The target is the small ribosomal subunit protein bS16 from Bacteroidota: MATKIRLQRHGKKGKPFYHVVVADSRAPRDGKFIERLGSYNPNTNPATIVLDFDRSLYWLNVGAQPTDTARAILSYKGVLYKKHLQGGVKKGAFDEAKAEELFVQWVEGKEARIEGKKSGLANAKEEAKKVALAAEAKKKADKAAAIAAKNAPVEEAPAEEETTEEVVAEAEAPEAAVEATAEATEATENAEETEG

The starting binder is a nanobody: QLQLVESGGGLVQAGGSMRLSCAASGSISYDMMGWHRQAPGKQRELVAAILGGIALYDDSVKGRFTISRDNTKNTVYLQMNSLKVEDTAVYYCARLDPFDDDDRYWGQGTQVTVSS

Here is the predicted structure of the unmutated complex.
């Protein structure tokens, strides 16, 4: 079989983006392909995968060979599970009605786990953001109180520059911390139960 | 140049647990990582993969093995529970190539032996 399912890299330097394609095994890495099945964006949490289920299943059934990375995506979207169930029907382990029931159960379980992860990640990110903002606000308030206490006996003109500089500097850090936190949580919350 | 060093292998009785570690010499945050194994006389096979926080498992290890990673330590883990004699193999960490399976970058391997 000379047909493969593999990923073509696109996107910016340091921010990869992939198309899932069917291509001749001899085609160059960035060369022509027969059909685009979807995309994989690892830059989101959870990762964003778009895949044409029916076309992916078709190519697997006609003997296209996925690379290990493409196989991971096909498994995640249930294409490999569906193919496995079709094999079970072919061998007489169960009928098509049972196979469809099993597949529907898998899809429902998968969507519930994905939705739970999205909600949990959003809640964790928002809570971390609130905690960071509260900590910065407290630190800012503590500094302002300390400066006010120090300046209270001397009510002449010197206070204006000290408070402005310290307050501004503390306010500019939160956005970078939020982005780093979001990336760090992506790998630890994936839905392993559906693939196992 | 990326280097992958596996550790945590050894001898364990059937039904036991073991955790393998794979330390990378650089950032693997966007890399597609996997654990493979090669039993005596058999070909090396993918056991588990982790892509963008998405874990994939071979059917023979579903529910028993868990792949994870810690991007702050550039380390990938394989937690193996309910081990069977059939799990005996050399386990390899790899950086997977999205285009060609032959372009994978391999670690040196760590032996796992499950005794009955």
């Amino acid at each position: 079989m000379a047909t493969k399912i593999r990923l073509q890299r696109h996107g910016k330097k340091g921010k990869p983006f992939y198309h899932v394609v069917v291509a001749d095994s001899r085609a160059p890495r960035d060369g022509k392909f027969i059909e685009r099945l979807g995309s994989y964006n690892p830059n989101t949490n959870p990762a964003t995968i778009v895949l044409d289920f029916d076309r992916s299943l078709y190519w697997l059934n006609v003997g296209a060979q996925p690379t290990d990375t493409a196989r991971a995506i096909l498994s995640y979207k249930g294409v490999l599970y569906k193919k496995h169930l079709q094999g079970g029907v072919k061998k007489g382990a169960f009928d098509e009605a049972k196979a469809e029931e099993l597949f529907v159960q898998w899809v429902e379980g998968k969507e519930a786990r994905i939705e739970g992860k999205k909600s949990g990640l959003a809640n964790a990110k928002e809570e971390a953001k609130k905690v960071a903002l509260a900590a910065e606000a407290k630190k800012k308030a503590d500094k302002a109180a300390a400066i006010a206490a120090k300046n209270a006996p001397v009510e002449e003109a010197p206070a204006e520059e000290e408070t402005t500089e310290e307050v501004v500097a503390e306010a500019e850090a939160p956005e970078a911390a939020v982005e780093a936190t979001a990336e760090a949580t992506e790998a630890t919350e994936n839905a392993e139960e559906t693939e196992g | 140049q990326l280097q992958l060093v596996e550790s945590g292998g050894g001898l364990v009785q059937a039904g036991g647990s073991m955790r393998l570690s794979c330390a990378a010499s650089g950032s693997i945050s966007y890399d597609m990582m996997g654990w493979h194994r090669q039993a005596p006389g058999k070909q090396r096979e993918l056991v588990a993969a982790i892509l963008g926080g998405i874990a994939l498992y071979d059917d023979s290890v579903k529910g028993r093995f868990t792949i994870s990673r810690d991007n702050t330590k550039n380390t990938v883990y394989l937690q193996m529970n309910s081990l069977k004699v059939e799990d005996t193999a050399v386990y390899y960490c790899a950086r997977l190539d999205p285009f060609d399976d032959d372009d994978r970058y391999w670690g040196q391997g760590t032996q796992v032996t499950v005794s009955s």

The site combines target strand residues (Leu7, Tyr18, Tyr40), a helix (Asp68, Thr69, Ala72) and a loop bearing Arg29. All three of the nanobody's binding loops, CDR1 to CDR3, reach it. Numbering is sequential along each chain. All structures here are computer models, and the binding effects are predicted from them, not measured.

## Mutant 1: position 101

Alanine goes in place of Asp101, a CDR3 residue that touches target Thr67 and Asp68 and hydrogen-bonds to the latter's backbone. Predicted binding is greatly reduced. The mutant cannot be placed reliably, suggesting that the hydrogen bond outweighs any repulsion between the two aspartates.

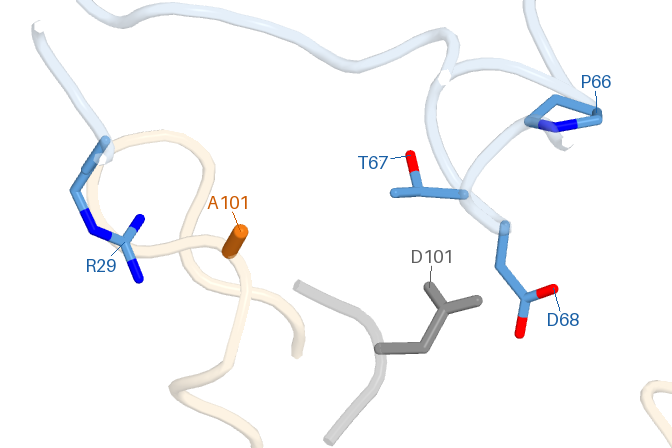
Alanine (orange) in place of Asp101 (gray), overlaid on the baseline pose, with target Arg29, Thr67 and Asp68 (blue). Throughout, dashed lines are the polar contacts of just the one model drawn; the discussion ignores those that don't recur across predictions.

## Mutant 2: position 51

This mutant has arginine in place of Leu51, which rests in CDR2 against target Tyr40, Thr69 and Ala72. It underperforms badly in silico. No dependable binding geometry emerges, probably because a long, charged side chain suits this largely nonpolar patch poorly.

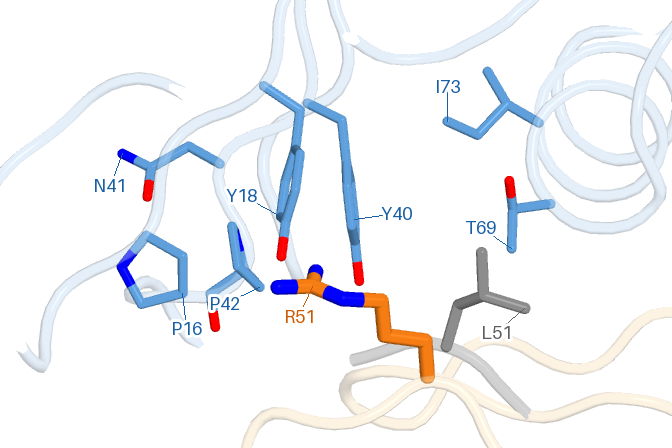
Arginine in place of Leu51, overlaid on the baseline pose, with target Tyr18, Tyr40 and Thr69.

## Mutant 3: position 99

Tyrosine stands in place of Phe99, whose CDR3 ring lies against target Arg6, Pro28 and Arg29. Predicted affinity increases, and this mutant becomes the baseline. In a shifted pose, tyrosine keeps those contacts and adds hydrogen bonds to target Arg6 and the backbone of Ala27 and Pro28. Its hydroxyl plausibly satisfies polar groups that phenylalanine could only cover.

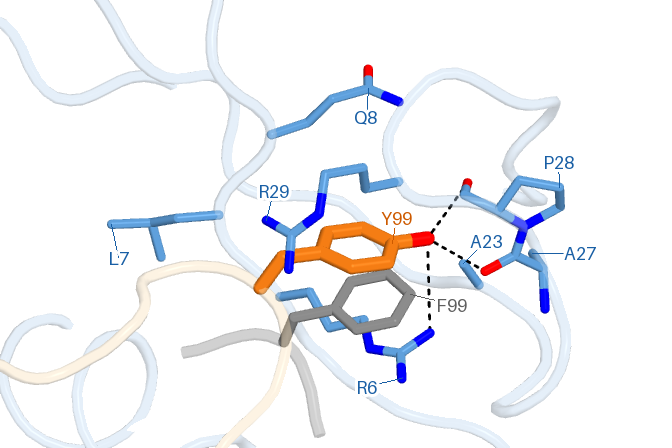
Tyrosine in place of Phe99, with target Arg6, Ala27, Pro28 and Arg29.

## Mutant 4: position 51

The Tyr99 baseline receives arginine in place of Leu51, the neighbor of target Tyr40, Thr69 and Ala72. The mutation is predicted to be strongly deleterious. Again the model finds no convincing arrangement, so Tyr99 apparently cannot compensate for disrupting this patch.

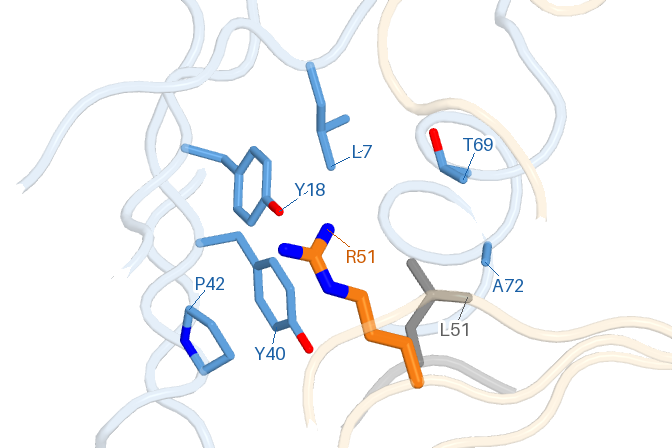
Arginine in place of Leu51, overlaid on the baseline pose, with target Tyr40, Thr69 and Ala72.

## Mutant 5: positions 30 and 97

Alanine in place of Tyr30 accompanies arginine in place of Asp97. The tyrosine touches target Pro16, Pro42 and Asn43, while the aspartate forms a salt bridge with target Arg29. Predicted affinity decreases sharply, and the binder's placement becomes uncertain. Lost packing and repulsion between arginines are both plausible causes, but cannot be separated here.

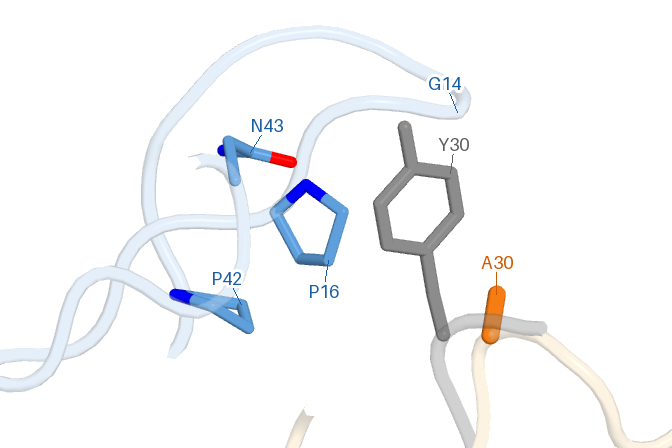
Alanine in place of Tyr30, with target Pro16, Pro42 and Asn43.

## Mutant 6: positions 32 and 104

Here phenylalanine is in place of Met32, which contacts target Leu7, Tyr18, Tyr40 and Thr69, and tyrosine is in place of Arg104, which pairs with target Asp68. The combination is predicted to diminish binding. The binder moves, bringing Phe32 against target Leu85, and Tyr104 against target Gly88, Lys91 and Ala93. A rigid ring may fit poorly where flexible methionine sat, though neither mutation is tested alone.

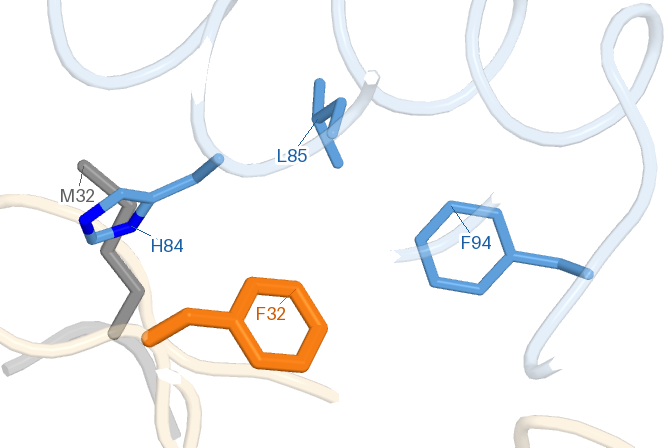
Phenylalanine in place of Met32, with the old binder overlaid on the new pose near target His84, Leu85 and Phe94.

## Mutant 7: position 101

Lysine goes in place of Asp101, which hydrogen-bonds to the backbone of target Asp68 despite their like charges. Predicted binding is much reduced. The complex has no reliable geometry, perhaps because lysine, although complementary in charge, cannot accept that hydrogen bond.

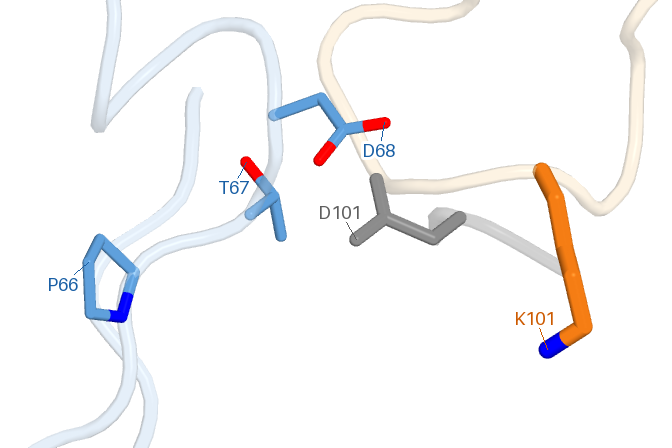
Lysine in place of Asp101, with target Pro66, Thr67 and Asp68.

## Mutant 8: position 101

Glycine in place of Asp101 removes the side chain beside target Thr67 and Asp68. This mutant underperforms by a wide margin in silico and yields no trustworthy pose. Alanine, lysine and glycine all lack a side-chain hydrogen-bond acceptor, which may be their common defect.

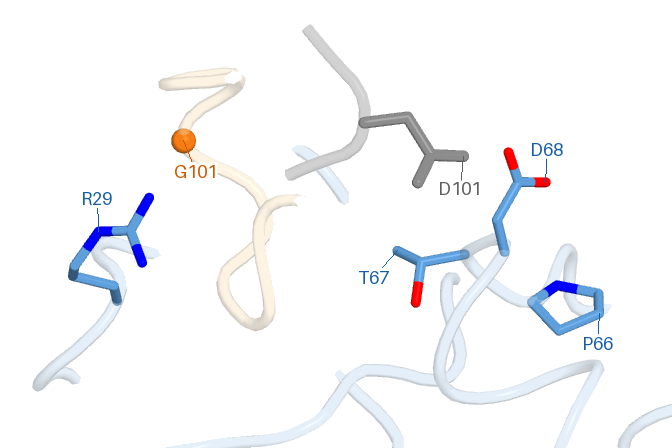
Glycine in place of Asp101, overlaid on the baseline pose, with target Arg29, Thr67 and Asp68.

## Mutant 9: positions 53 and 56

CDR2 receives aspartate in place of both Gly53, which grazes target Lys117, and Leu56, which lies against target Arg71 and Ala72. The pair is predicted to boost binding and joins Tyr99 in the baseline.

As the pose shifts, Asp53 forms a salt bridge with target Lys117 and a hydrogen bond to the backbone of target Ala47. Asp56 pairs with target Arg71 and hydrogen-bonds to Ser75, still touching Ala72. Matching these positive charges probably helps, although each aspartate's share is unknown.

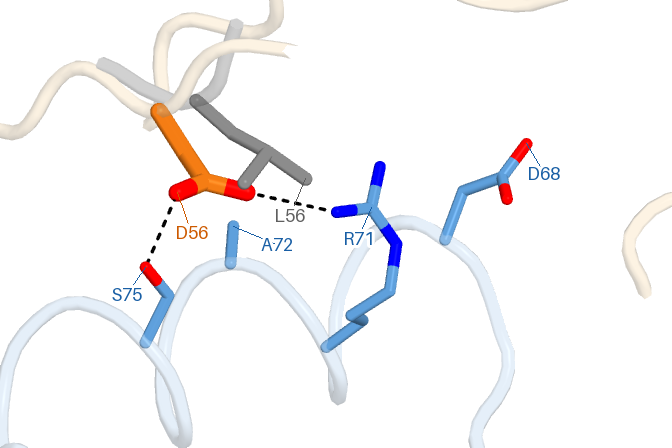
Aspartate in place of Leu56, with target Arg71, Ala72 and Ser75.

## Mutant 10: positions 53 and 99

Leucine in place of Asp53, the partner of target Lys117 and Ala47, comes with arginine in place of Tyr99, which engages target Arg6 and Ala27 through Arg29. Predicted affinity decreases steeply. In an altered pose, Leu53 makes little contact, while Arg99 touches target Arg29 and pairs with Asp30. That new salt bridge apparently cannot repay the combined losses.

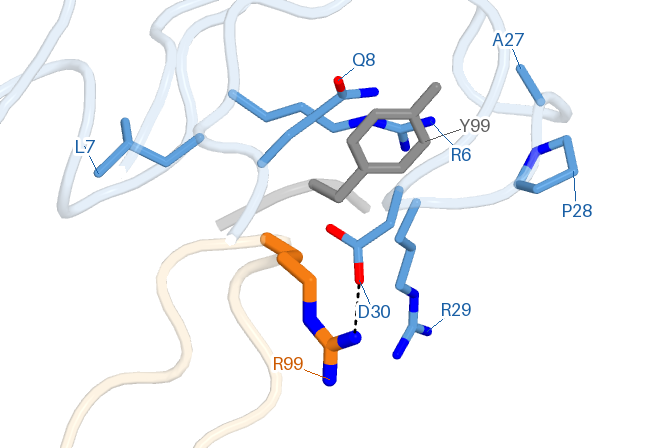
Arginine in place of Tyr99, with target Arg6, Pro28, Arg29 and Asp30.

## Mutant 11: positions 53 and 54

This mutant carries tryptophan in place of Asp53 and arginine in place of Ile54. The aspartate pairs with target Lys117, and the isoleucine nestles against target Tyr40, Ile49 and Tyr76. Together the mutations are predicted to be highly deleterious. No credible pose results; the lost salt bridge, added bulk or charge in a hydrophobic patch could each contribute.

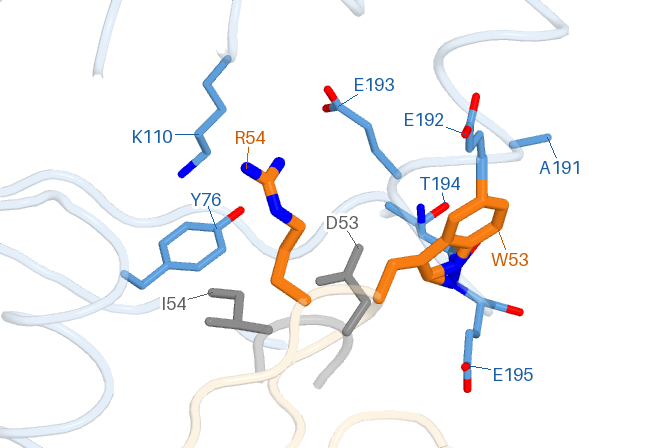
Tryptophan and arginine in place of Asp53 and Ile54, with target Tyr76, Lys110 and Ala191 through Glu195.

## Mutant 12: position 104

Asparagine stands in place of Arg104, the salt-bridge partner of target Asp68. Predicted binding is essentially unchanged, and the baseline keeps arginine. Asn104 scarcely reaches that partner, so the bridge seems to contribute little, as is common for exposed ion pairs.

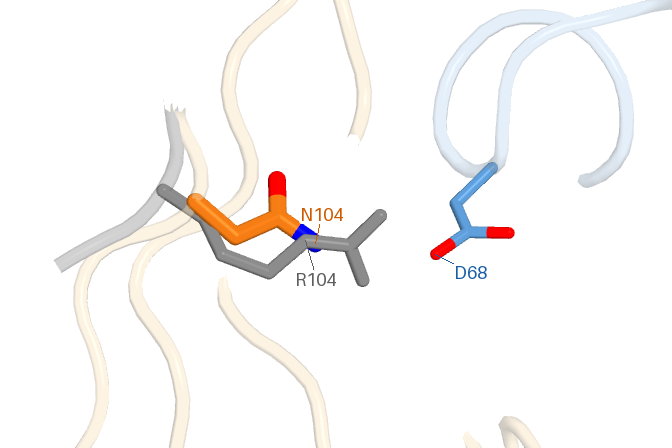
Asparagine in place of Arg104, with target Asp68.

## Mutant 13: position 98

Methionine goes in place of Pro98, which touches target Leu7 and Tyr18 and makes backbone hydrogen bonds to Leu7 and Thr69. Predicted binding is greatly reduced. Met98 contacts target Tyr18, Tyr40 and Thr69 in a shifted pose, but those hydrogen bonds disappear and binder Met32 loses much of its original packing. Proline probably holds CDR3 in a shape that fits the site.

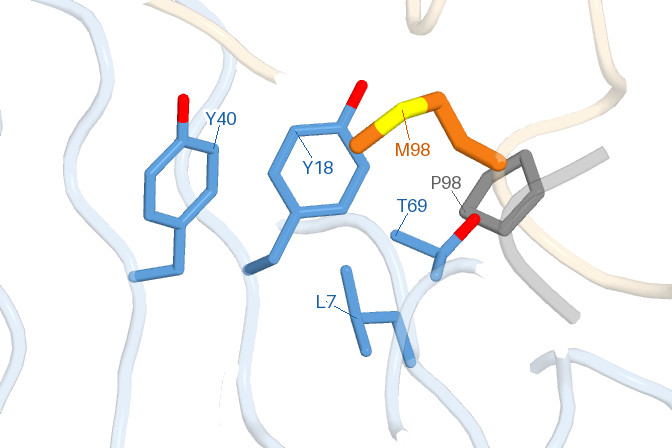
Methionine in place of Pro98, with target Leu7, Tyr18, Tyr40 and Thr69.

## Mutant 14: positions 57 and 100

Proline in place of Tyr57 is combined with asparagine in place of Asp100. The original residues brush target Arg71 and Arg29, respectively. The pair is predicted to be roughly neutral and is not carried forward. Both replacements remain peripheral, which likely explains the tolerance.

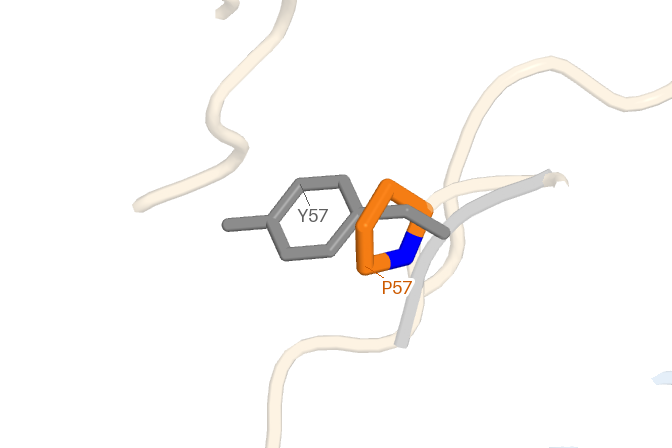
Proline in place of Tyr57, with no target residue close enough to show.

## Mutant 15: positions 52 and 99

Alanine is in place of Gly52, whose backbone hydrogen-bonds to target Tyr40, and methionine is in place of Tyr99, which bonds to target Arg6, Ala27 and Pro28. The mutant underperforms in silico. Ala52 makes only glancing contact, and Met99 lies against target Gln8, Arg9, Arg29 and Asp30. Hydrogen bonds vanish at both positions and at binder Leu51 and Pro98, so either mutation could be responsible.

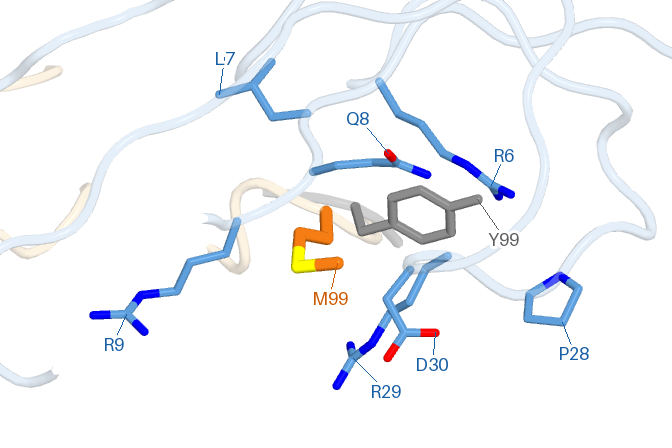
Methionine in place of Tyr99, with target Gln8, Arg9, Arg29 and Asp30.

## Mutant 16: position 56

Lysine goes in place of Asp56, which pairs with target Arg71 and hydrogen-bonds to Ser75. The mutation is predicted to diminish binding severely. The binder has no well-defined placement, consistent with repulsion between lysine and the target's arginine.

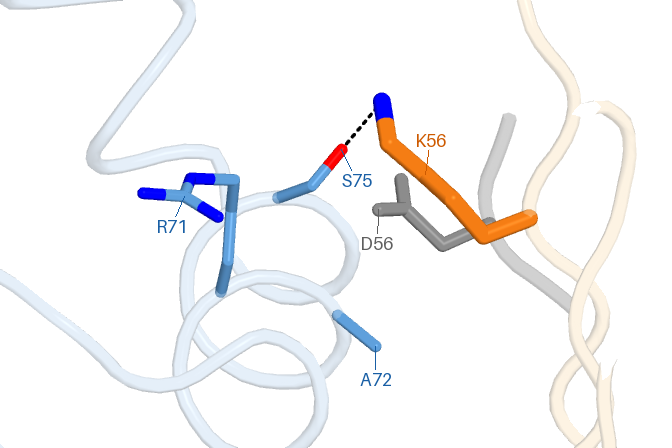
Lysine in place of Asp56, with target Arg71, Ala72 and Ser75.

## What the predictions favor

The best design is mutant 9, with aspartate in place of Gly53 and Leu56 and tyrosine in place of Phe99: QLQLVESGGGLVQAGGSMRLSCAASGSISYDMMGWHRQAPGKQRELVAAILGDIADYDDSVKGRFTISRDNTKNTVYLQMNSLKVEDTAVYYCARLDPYDDDDRYWGQGTQVTVSS

Its predicted binding is greatly improved over the start, and its interface is modelled with moderate confidence.

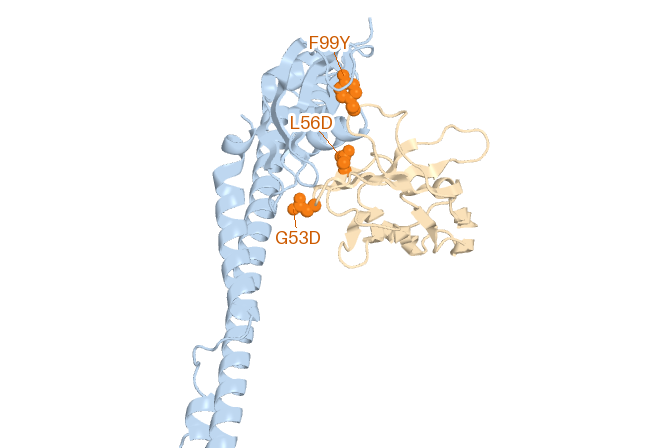
The final complex, with the target pale blue, the binder pale orange and side chains that differ from the start as orange spheres.

The predictions favor a nonpolar center, with binder Met32, Leu51, Ile54 and Pro98 covering the surface around target Leu7, Tyr18 and Tyr40. Of these, only Leu51 and Pro98 are tested individually. Around that center, the preferred binder has tyrosine at 99 for both packing and hydrogen bonding, aspartate at 101 for the backbone of target Asp68, and aspartates at 53 and 56 facing target Lys117 and Arg71.

Binder positions 57, 100 and 104 appear more tolerant. The changes to avoid, on these predictions, are a positive charge at 51 or 56, loss of the proline at 98, and removal of Asp101 merely because a like charge lies nearby.